Student: The target is a bacterial DUF4926 domain-containing protein: MKLLDVVALLEDLPQLGLYCGQVGTIVEVYEPTVFEVEFSDTSGRAYAIETLQENQLMLLHHSPLEPKNLAVNIG

The starting design is a nanobody: QVQLVESGGGLVQAGGSLRLSCAASGRTDSIKSMAWFRRAPGKEREFVAAIFWRSGRTYYTDSVKGRFTISRDHAKNTVSLQMNSLRPEDTAVYYCAANIRIRGGRVTADSWGQGTRVTVSA

Computed backbone of the complex, before any changes:
């Protein structure tokens, strides 16, 4: 996981008002496994920013993998 | 602990500019973000601007967007607030803060400076 990755919360954190499945963006990387995650509403306003660990997050793939030897030409 | 010392406050006419500075000392390796808050007479302390230390990502309250710019200097462990187009309603004590959180849309911080007064005259 790296800066600007999109992630989903894997557990409920009710003390923080955060619940499993909520989607956030990594805005800081503190260690290989510790991140600052921004949760924003549909207007782009951050409603939460929390320090979370890698094991609390699932990386979301928002684009296809880039194979280096793609031989197929889609017309 | 992180110690925060503000400077640069003063009296300025409306439309003028002022630059605040905040020097951090002590456990500066614990700084994740730095911010400015302000307290106007008779009002609660409110968030003004923040910057995350590594990424440089910035956040501003709506009333200062386009007029104020927060910046950081890693080598000096300082944060600055450039305040342009000042208005009388910007009159407040400005506080430097470290390590912000946003919960329920509310911005809080772990460490606070003593404050520096900014007065904007008509």
């Amino acid at each position: 996981m790296k800066l600007l990755d999109v992630v989903a919360l894997l557990e409920d954190l009710p003390q923080l008002g955060l619940y499993c499945g909520q989607v956030g963006t990594i805005v800081e990387v503190y260690e290989p496994t510790v991140f600052e995650v921004e949760f924003s509403d549909t207007s782009g306003r951050a409603y939460a920013i929390e320090t979370l660990q890698e094991n609390q997050l699932m990386l979301l793939h928002h684009s296809p993998l880039e194979p280096k030897n793609l031989a197929v030409n889609i017309g | 602990q992180v110690q925060l010392v503000e400077s640069g406050g003063g009296l300025v006419q409306a439309g003028g500019s002022l630059r605040l500075s905040c020097a951090a000392s002590g456990r500066t390796d614990s700084i994740k973000s730095m911010a400015w808050f302000r307290r106007a007479p008779g009002k609660e302390r409110e968030f003004v601007a923040a910057i995350f230390w590594r990424s440089g990502r910035t956040y501003y309250t709506d009333s200062v967007k386009g007029r104020f710019t927060i910046s950081r200097d890693h080598a000096k462990n300082t944060v600055s607030l450039q305040m342009n187009s000042l208005r009388p309603e910007d009159t407040a004590v400005y506080y430097c803060a470290a390590n912000i959180r946003i919960r329920g849309g509310r911005v809080t911080a772990d460490s606070w400076g003593q404050g520096t007064r900014v007065t904007v005259s008509a």

How does it sit?

Tutor: All structures and outcomes here are computed, and none has been tested experimentally. Numbering runs sequentially along each chain, without an antibody scheme.

The nanobody covers strands bearing both acidic and hydrophobic side chains. Its CDR2 meets target V27, E28, E36 and E38, while CDR3 hydrogen-bonds to the backbone of target Y47 and I49. In CDR1, K32 rests on target Y30, and framework D62 forms a salt bridge with target R45. This design is our first reference, the running best on which each round's binder replacements are made.

Student: We begin with R101S in CDR3, where the arginine only grazes target I49 and E50. What happens?

Tutor: Predicted binding is about the same, so the reference stays. Serine grazes the same pair, suggesting that the arginine contributes little.

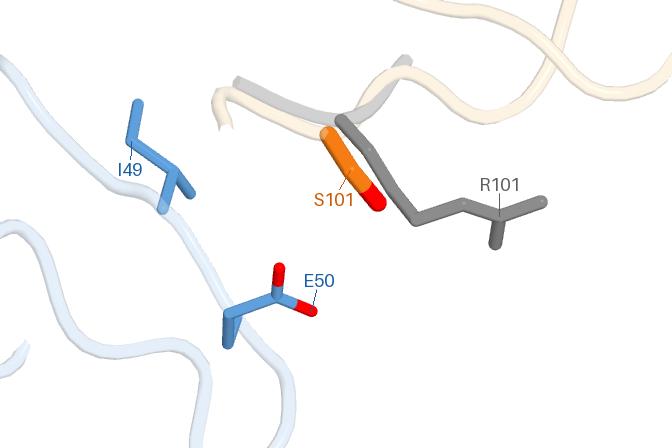
R101S beside target I49 and E50, with the old side chain gray, the new one orange and target residues blue. The close-ups each come from a single predicted structure, whose polar contacts are dashed; the discussion ignores those that don't recur across predictions.

Student: What about R101K, replacing that same loosely engaged arginine?

Tutor: It is a better predicted binder and becomes the reference. Lysine forms a salt bridge with target E36, lies against E50 and hydrogen-bonds to T51. The charge is unchanged, so its shorter reach and compact tip probably suit this acidic spot.

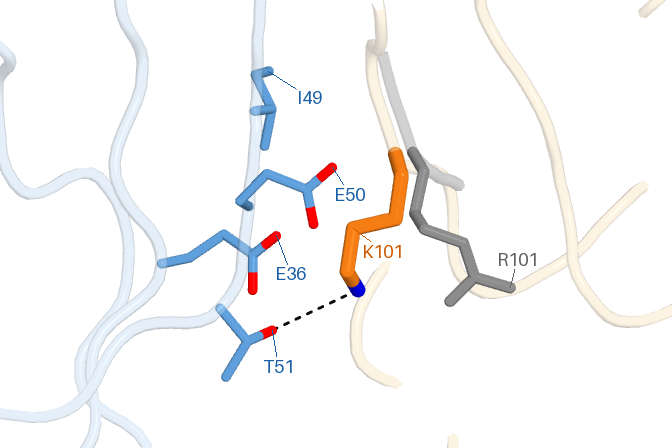
R101K with target E36, I49, E50 and T51.

Student: Then K101Q replaces the lysine contacting target E36, E50 and T51.

Tutor: That gives a far poorer predicted binder. Glutamine loses those contacts and merely brushes target I49. A neutral amide apparently cannot stand in for a well-placed positive charge, so K101 stays.

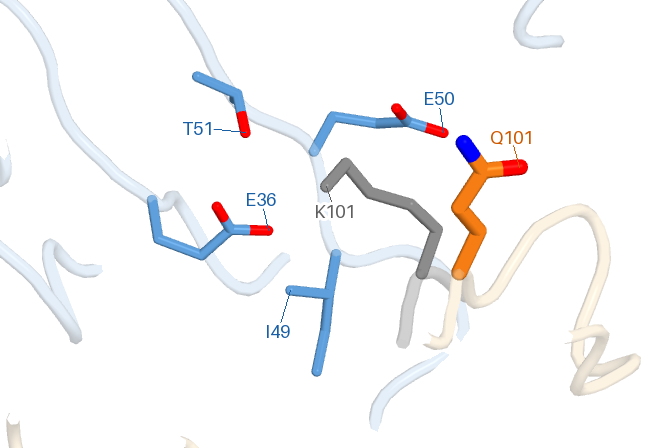
K101Q with target E36, I49, E50 and T51.

Student: G104 in CDR3 shares a backbone hydrogen bond with target Y47. How does G104V fare?

Tutor: The variant is a poorer predicted binder. The bond disappears, leaving faint contact with target L16, G17 and Y47. Valine branches next to the backbone and may resist the shape this loop needs.

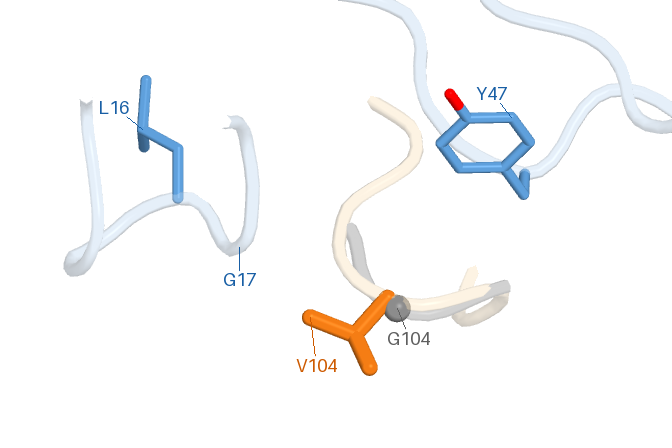
G104V with target L16, G17 and Y47.

Student: In CDR2, R54 bonds through its backbone to target E28 and also hydrogen-bonds to the backbone of V29. What does R54K do?

Tutor: It makes no real difference to predicted binding and is not kept. Lysine preserves both bonds, so either long, positive residue seems to serve.

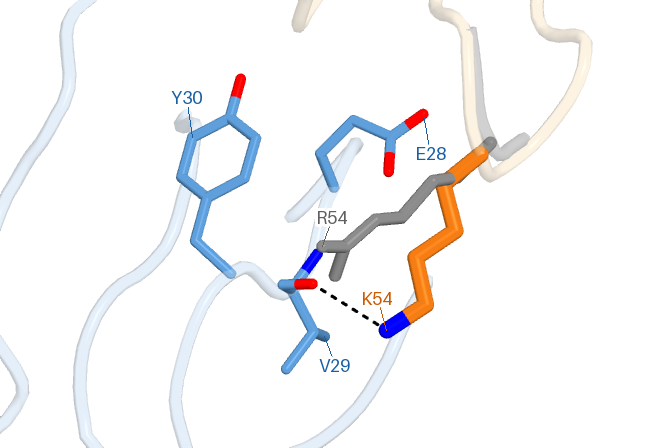
R54K with target E28, V29 and Y30.

Student: Next is I102L in CDR3. The isoleucine lies against target Y47, A48 and I49, pairing backbones with I49.

Tutor: The two are comparable predicted binders, and isoleucine stays. Leucine keeps those contacts and adds target A46. However, binder G104 and G105 lose their bonds to target Y47, and binder F52 leaves target I49. Gains and losses may cancel.

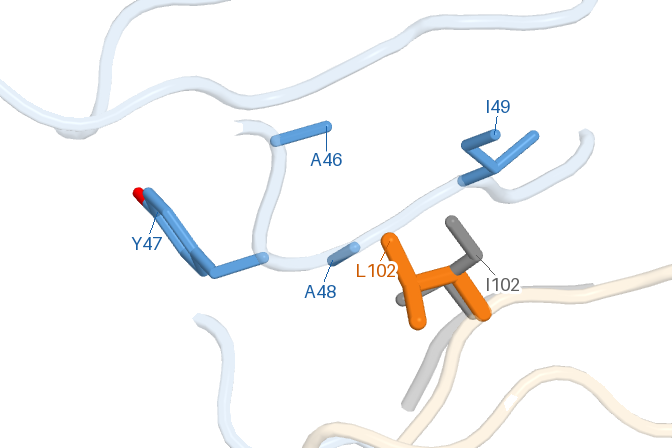
I102L with target A46, Y47, A48 and I49.

Student: R57 in CDR2 leans on target V27 and forms a salt bridge with E38. What comes of R57N?

Tutor: A poorer predicted binder. Asparagine hydrogen-bonds to the backbone of target V27 but gives up both earlier contacts. It is probably too short and polar to cover that hydrophobic side chain.

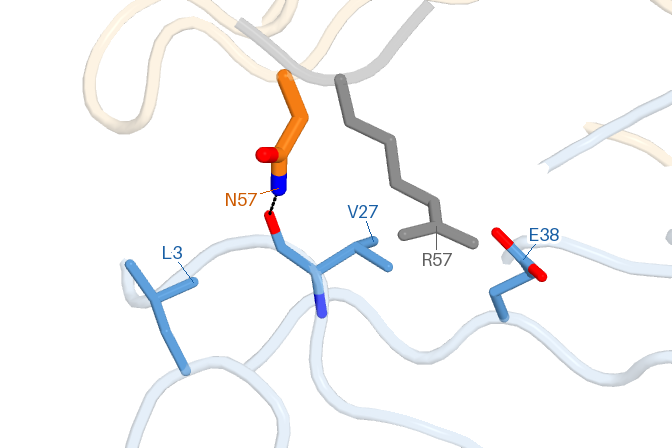
R57N with target L3, V27 and E38.

Student: And K32Y, where the CDR1 lysine rests on target Y30?

Tutor: Tyrosine makes a poorer predicted binder. It touches target E28 as well as Y30, and binder F52 gains target V27, so added contact is no guarantee of improvement. Losing a positive charge near an acidic surface may be the cost.

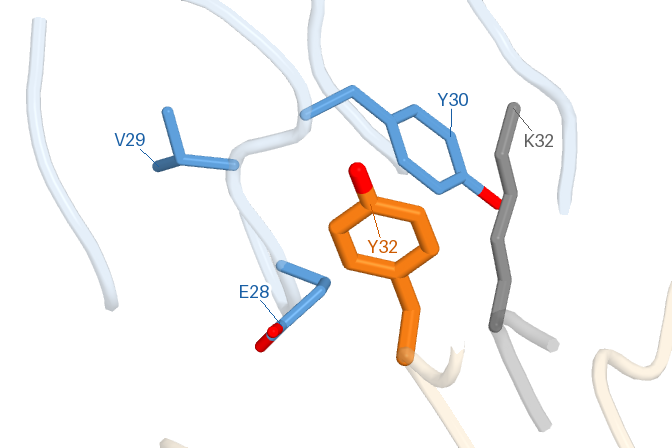
K32Y with target E28, V29 and Y30.

Student: G105S changes the other CDR3 glycine that bonds to the backbone of target Y47.

Tutor: This is a much poorer predicted binder. Serine has no lasting target contact, and binder R103 slips off target L16, although binder F52 gains target V27. The loop may need glycine's flexibility or small size here.

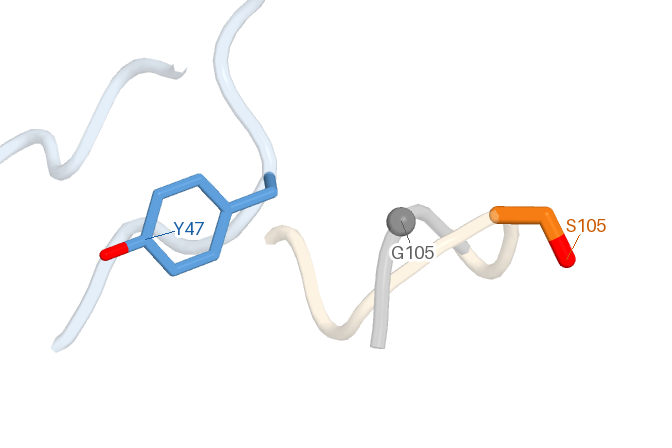
G105S with target Y47.

Student: This round combines K32R+R54K+T58I+I102M. Beforehand, K32 touches target Y30, R54 bonds to target E28 and V29, T58 in CDR2 has no stable contact, and I102 lies along target Y47 to I49.

Tutor: Together they give a better predicted binder, and all four enter the reference. R32 still touches target Y30, K54 keeps the bond to target E28 but loses V29, and I58 remains unengaged. M102 retains the backbone pairing and extends its packing to target A46. Flexible methionine may fit that strand well, but no single replacement can take the credit.

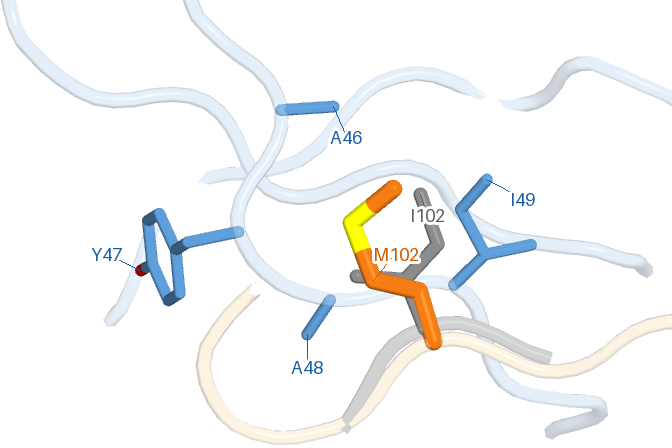
I102M with target A46, Y47, A48 and I49.

Student: D29 in CDR1 has no persistent target contact. Does D29S matter?

Tutor: Predicted binding is essentially unchanged, and so is the reference. Serine is equally unengaged, which probably explains it. Binder K65 comes near the similarly charged target R45, without an evident net penalty.

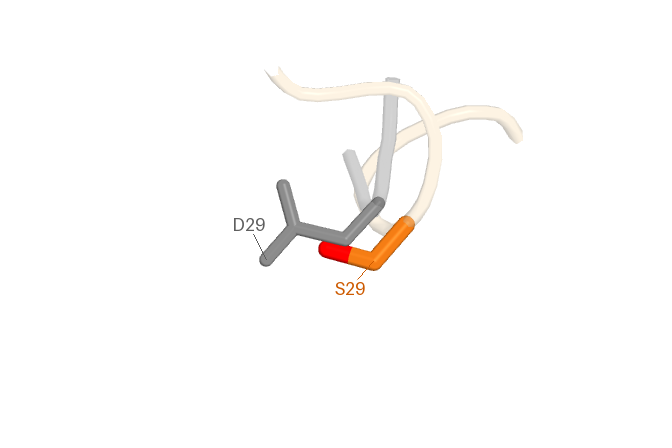
D29S, with no target residue near enough to draw.

Student: What about M102Y? The methionine spans target A46 to I49 and pairs backbones with I49.

Tutor: It is a far poorer predicted binder. No reliable placement on the target emerges, so its contacts cannot be read. A bulky, rigid ring may not fit where the two backbones approach so closely.

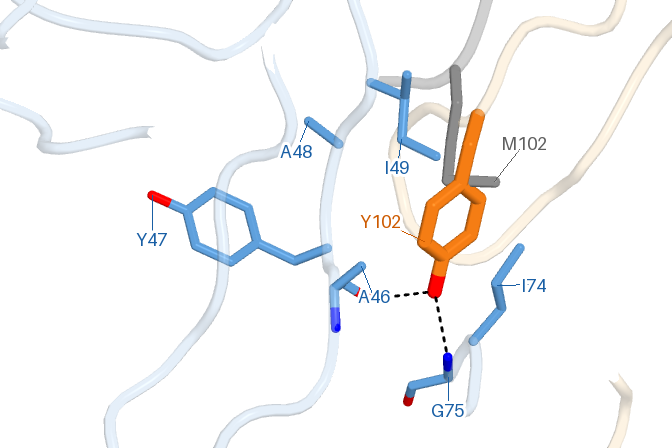
M102Y with target A46, Y47, A48, I49, I74 and G75.

Student: R57Y returns to the arginine that covers target V27 and pairs with E38.

Tutor: Here we get a better predicted binder and a new reference. Tyrosine settles against target L4 and V27, and binder F52 also reaches V27. The salt bridge goes, as does one hydrogen bond from binder S55 to target E28. Taken with asparagine's result, this suggests that covering the hydrophobic patch matters more than charge at this position.

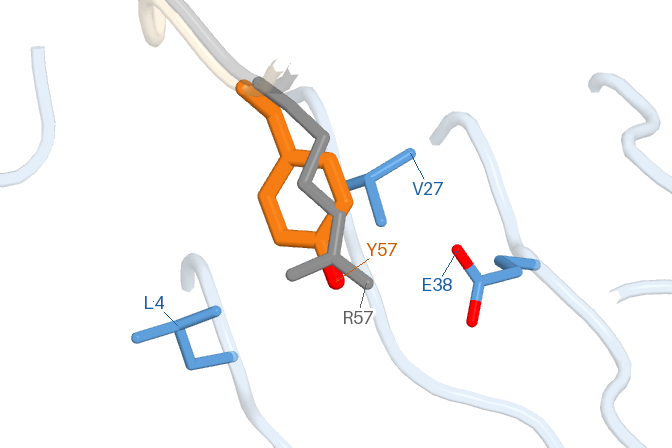
R57Y with target L4, V27 and E38.

Student: How about R106I, at a CDR3 arginine with no regular target partner?

Tutor: It is a similar predicted binder and is not carried forward. Isoleucine finds no partner either, so this side chain probably matters little to the interface.

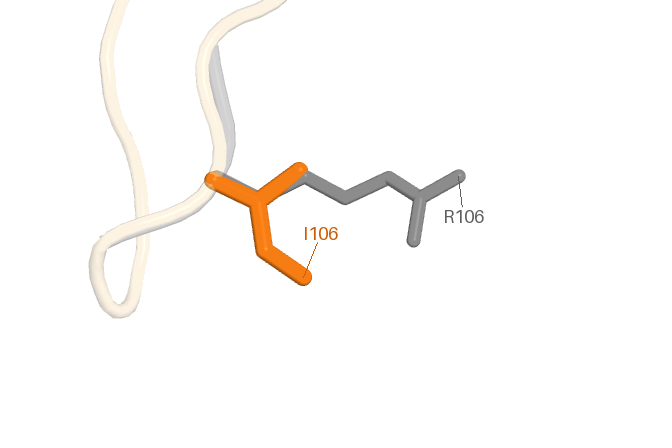
R106I, with no target residue near enough to draw.

Student: Now S55R+Y59F+I100F+M102R. In CDR2, S55 touches target L3 and hydrogen-bonds to V27 and E28, while Y59 bonds to target E38 and rests on E38 and I49. In CDR3, I100 skims target E36 and I49, and M102 follows target A46 to I49.

Tutor: The combination is a far poorer predicted binder, with no dependable bound arrangement. Arginine could crowd the snug site at binder position 55 or disrupt packing at 102, and phenylalanine at 59 lacks tyrosine's hydrogen-bonding hydroxyl. Added bulk at 100 might also interfere, but these effects cannot be separated.

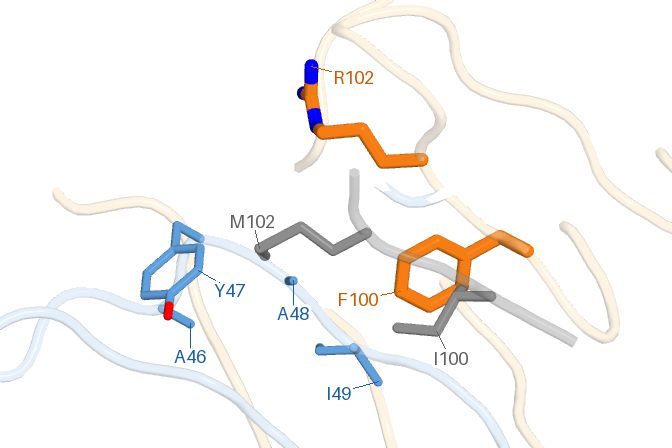
M102R and I100F laid onto the earlier design's pose, with target A46, Y47, A48 and I49.

Student: G104N revisits a glycine bonded to the backbone of target Y47. What happens?

Tutor: Predicted binding holds about level, and glycine stays. Unlike valine, asparagine preserves the bond. It can adopt some backbone shapes typical of glycine, which may explain the difference.

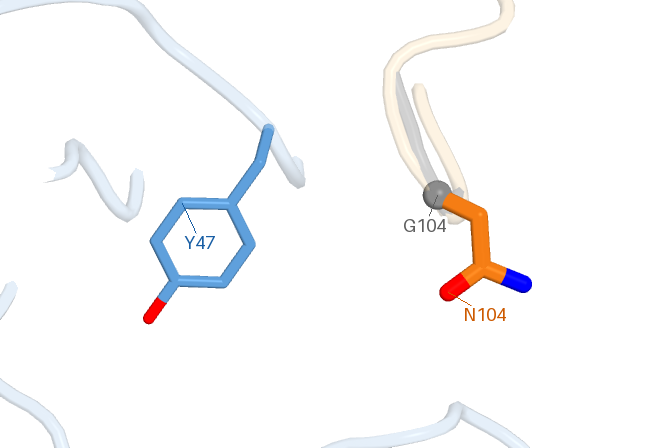
G104N with target Y47.

Student: And W53S? In the reference, this CDR2 tryptophan hardly touches target E28.

Tutor: Serine yields a much poorer predicted binder. Yet its backbone bonds to target E28, binder K54 gains contacts with target E28 and V29, and binder S55 regains its bond to E28. The contacts do not explain the result. Tryptophan might support the loop's own structure, but that is conjecture.

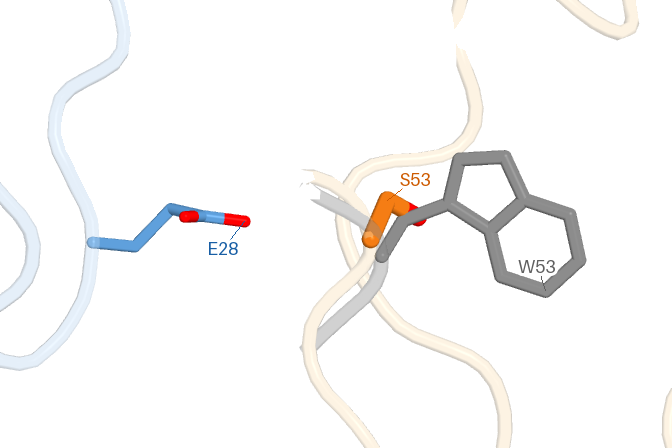
W53S with target E28.

Student: Which design comes out best overall?

Tutor: The one carrying K32R+R54K+R57Y+T58I+R101K+I102M. It is a far better predicted binder than the start, though confidence in its modelled interface is moderate.

Its sequence is: QVQLVESGGGLVQAGGSLRLSCAASGRTDSIRSMAWFRRAPGKEREFVAAIFWKSGYIYYTDSVKGRFTISRDHAKNTVSLQMNSLRPEDTAVYYCAANIKMRGGRVTADSWGQGTRVTVSA

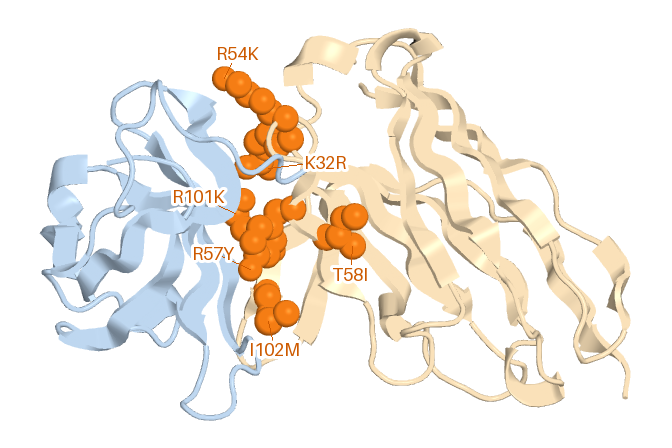
The final complex, with the target pale blue, the binder pale orange and side chains that differ from the start as orange spheres.

Student: So what does this target want from a binder?

Tutor: The predictions favor well-placed charge, hydrophobic cover and close backbone pairing. In CDR3, that means lysine at 101 for target E36, a nonaromatic hydrophobic residue at 102 along target A46 to I49, glycine or asparagine at 104, and glycine at 105 beside target Y47. In CDR2, they favor tyrosine at 57 over target L4 and V27, tryptophan at 53, and lysine or arginine at 54. In CDR1, a long positive residue at 32 suits the spot by target Y30.

Binder F52, S55 and Y59 also carry the modelled interface, as do the salt bridges from binder D62 and R103 to target R45 and E50, though none of these is varied alone.

The predictions argue against glutamine at binder position 101, tyrosine at 32 or 102, asparagine at 57, valine at 104, and serine at 53 or 105.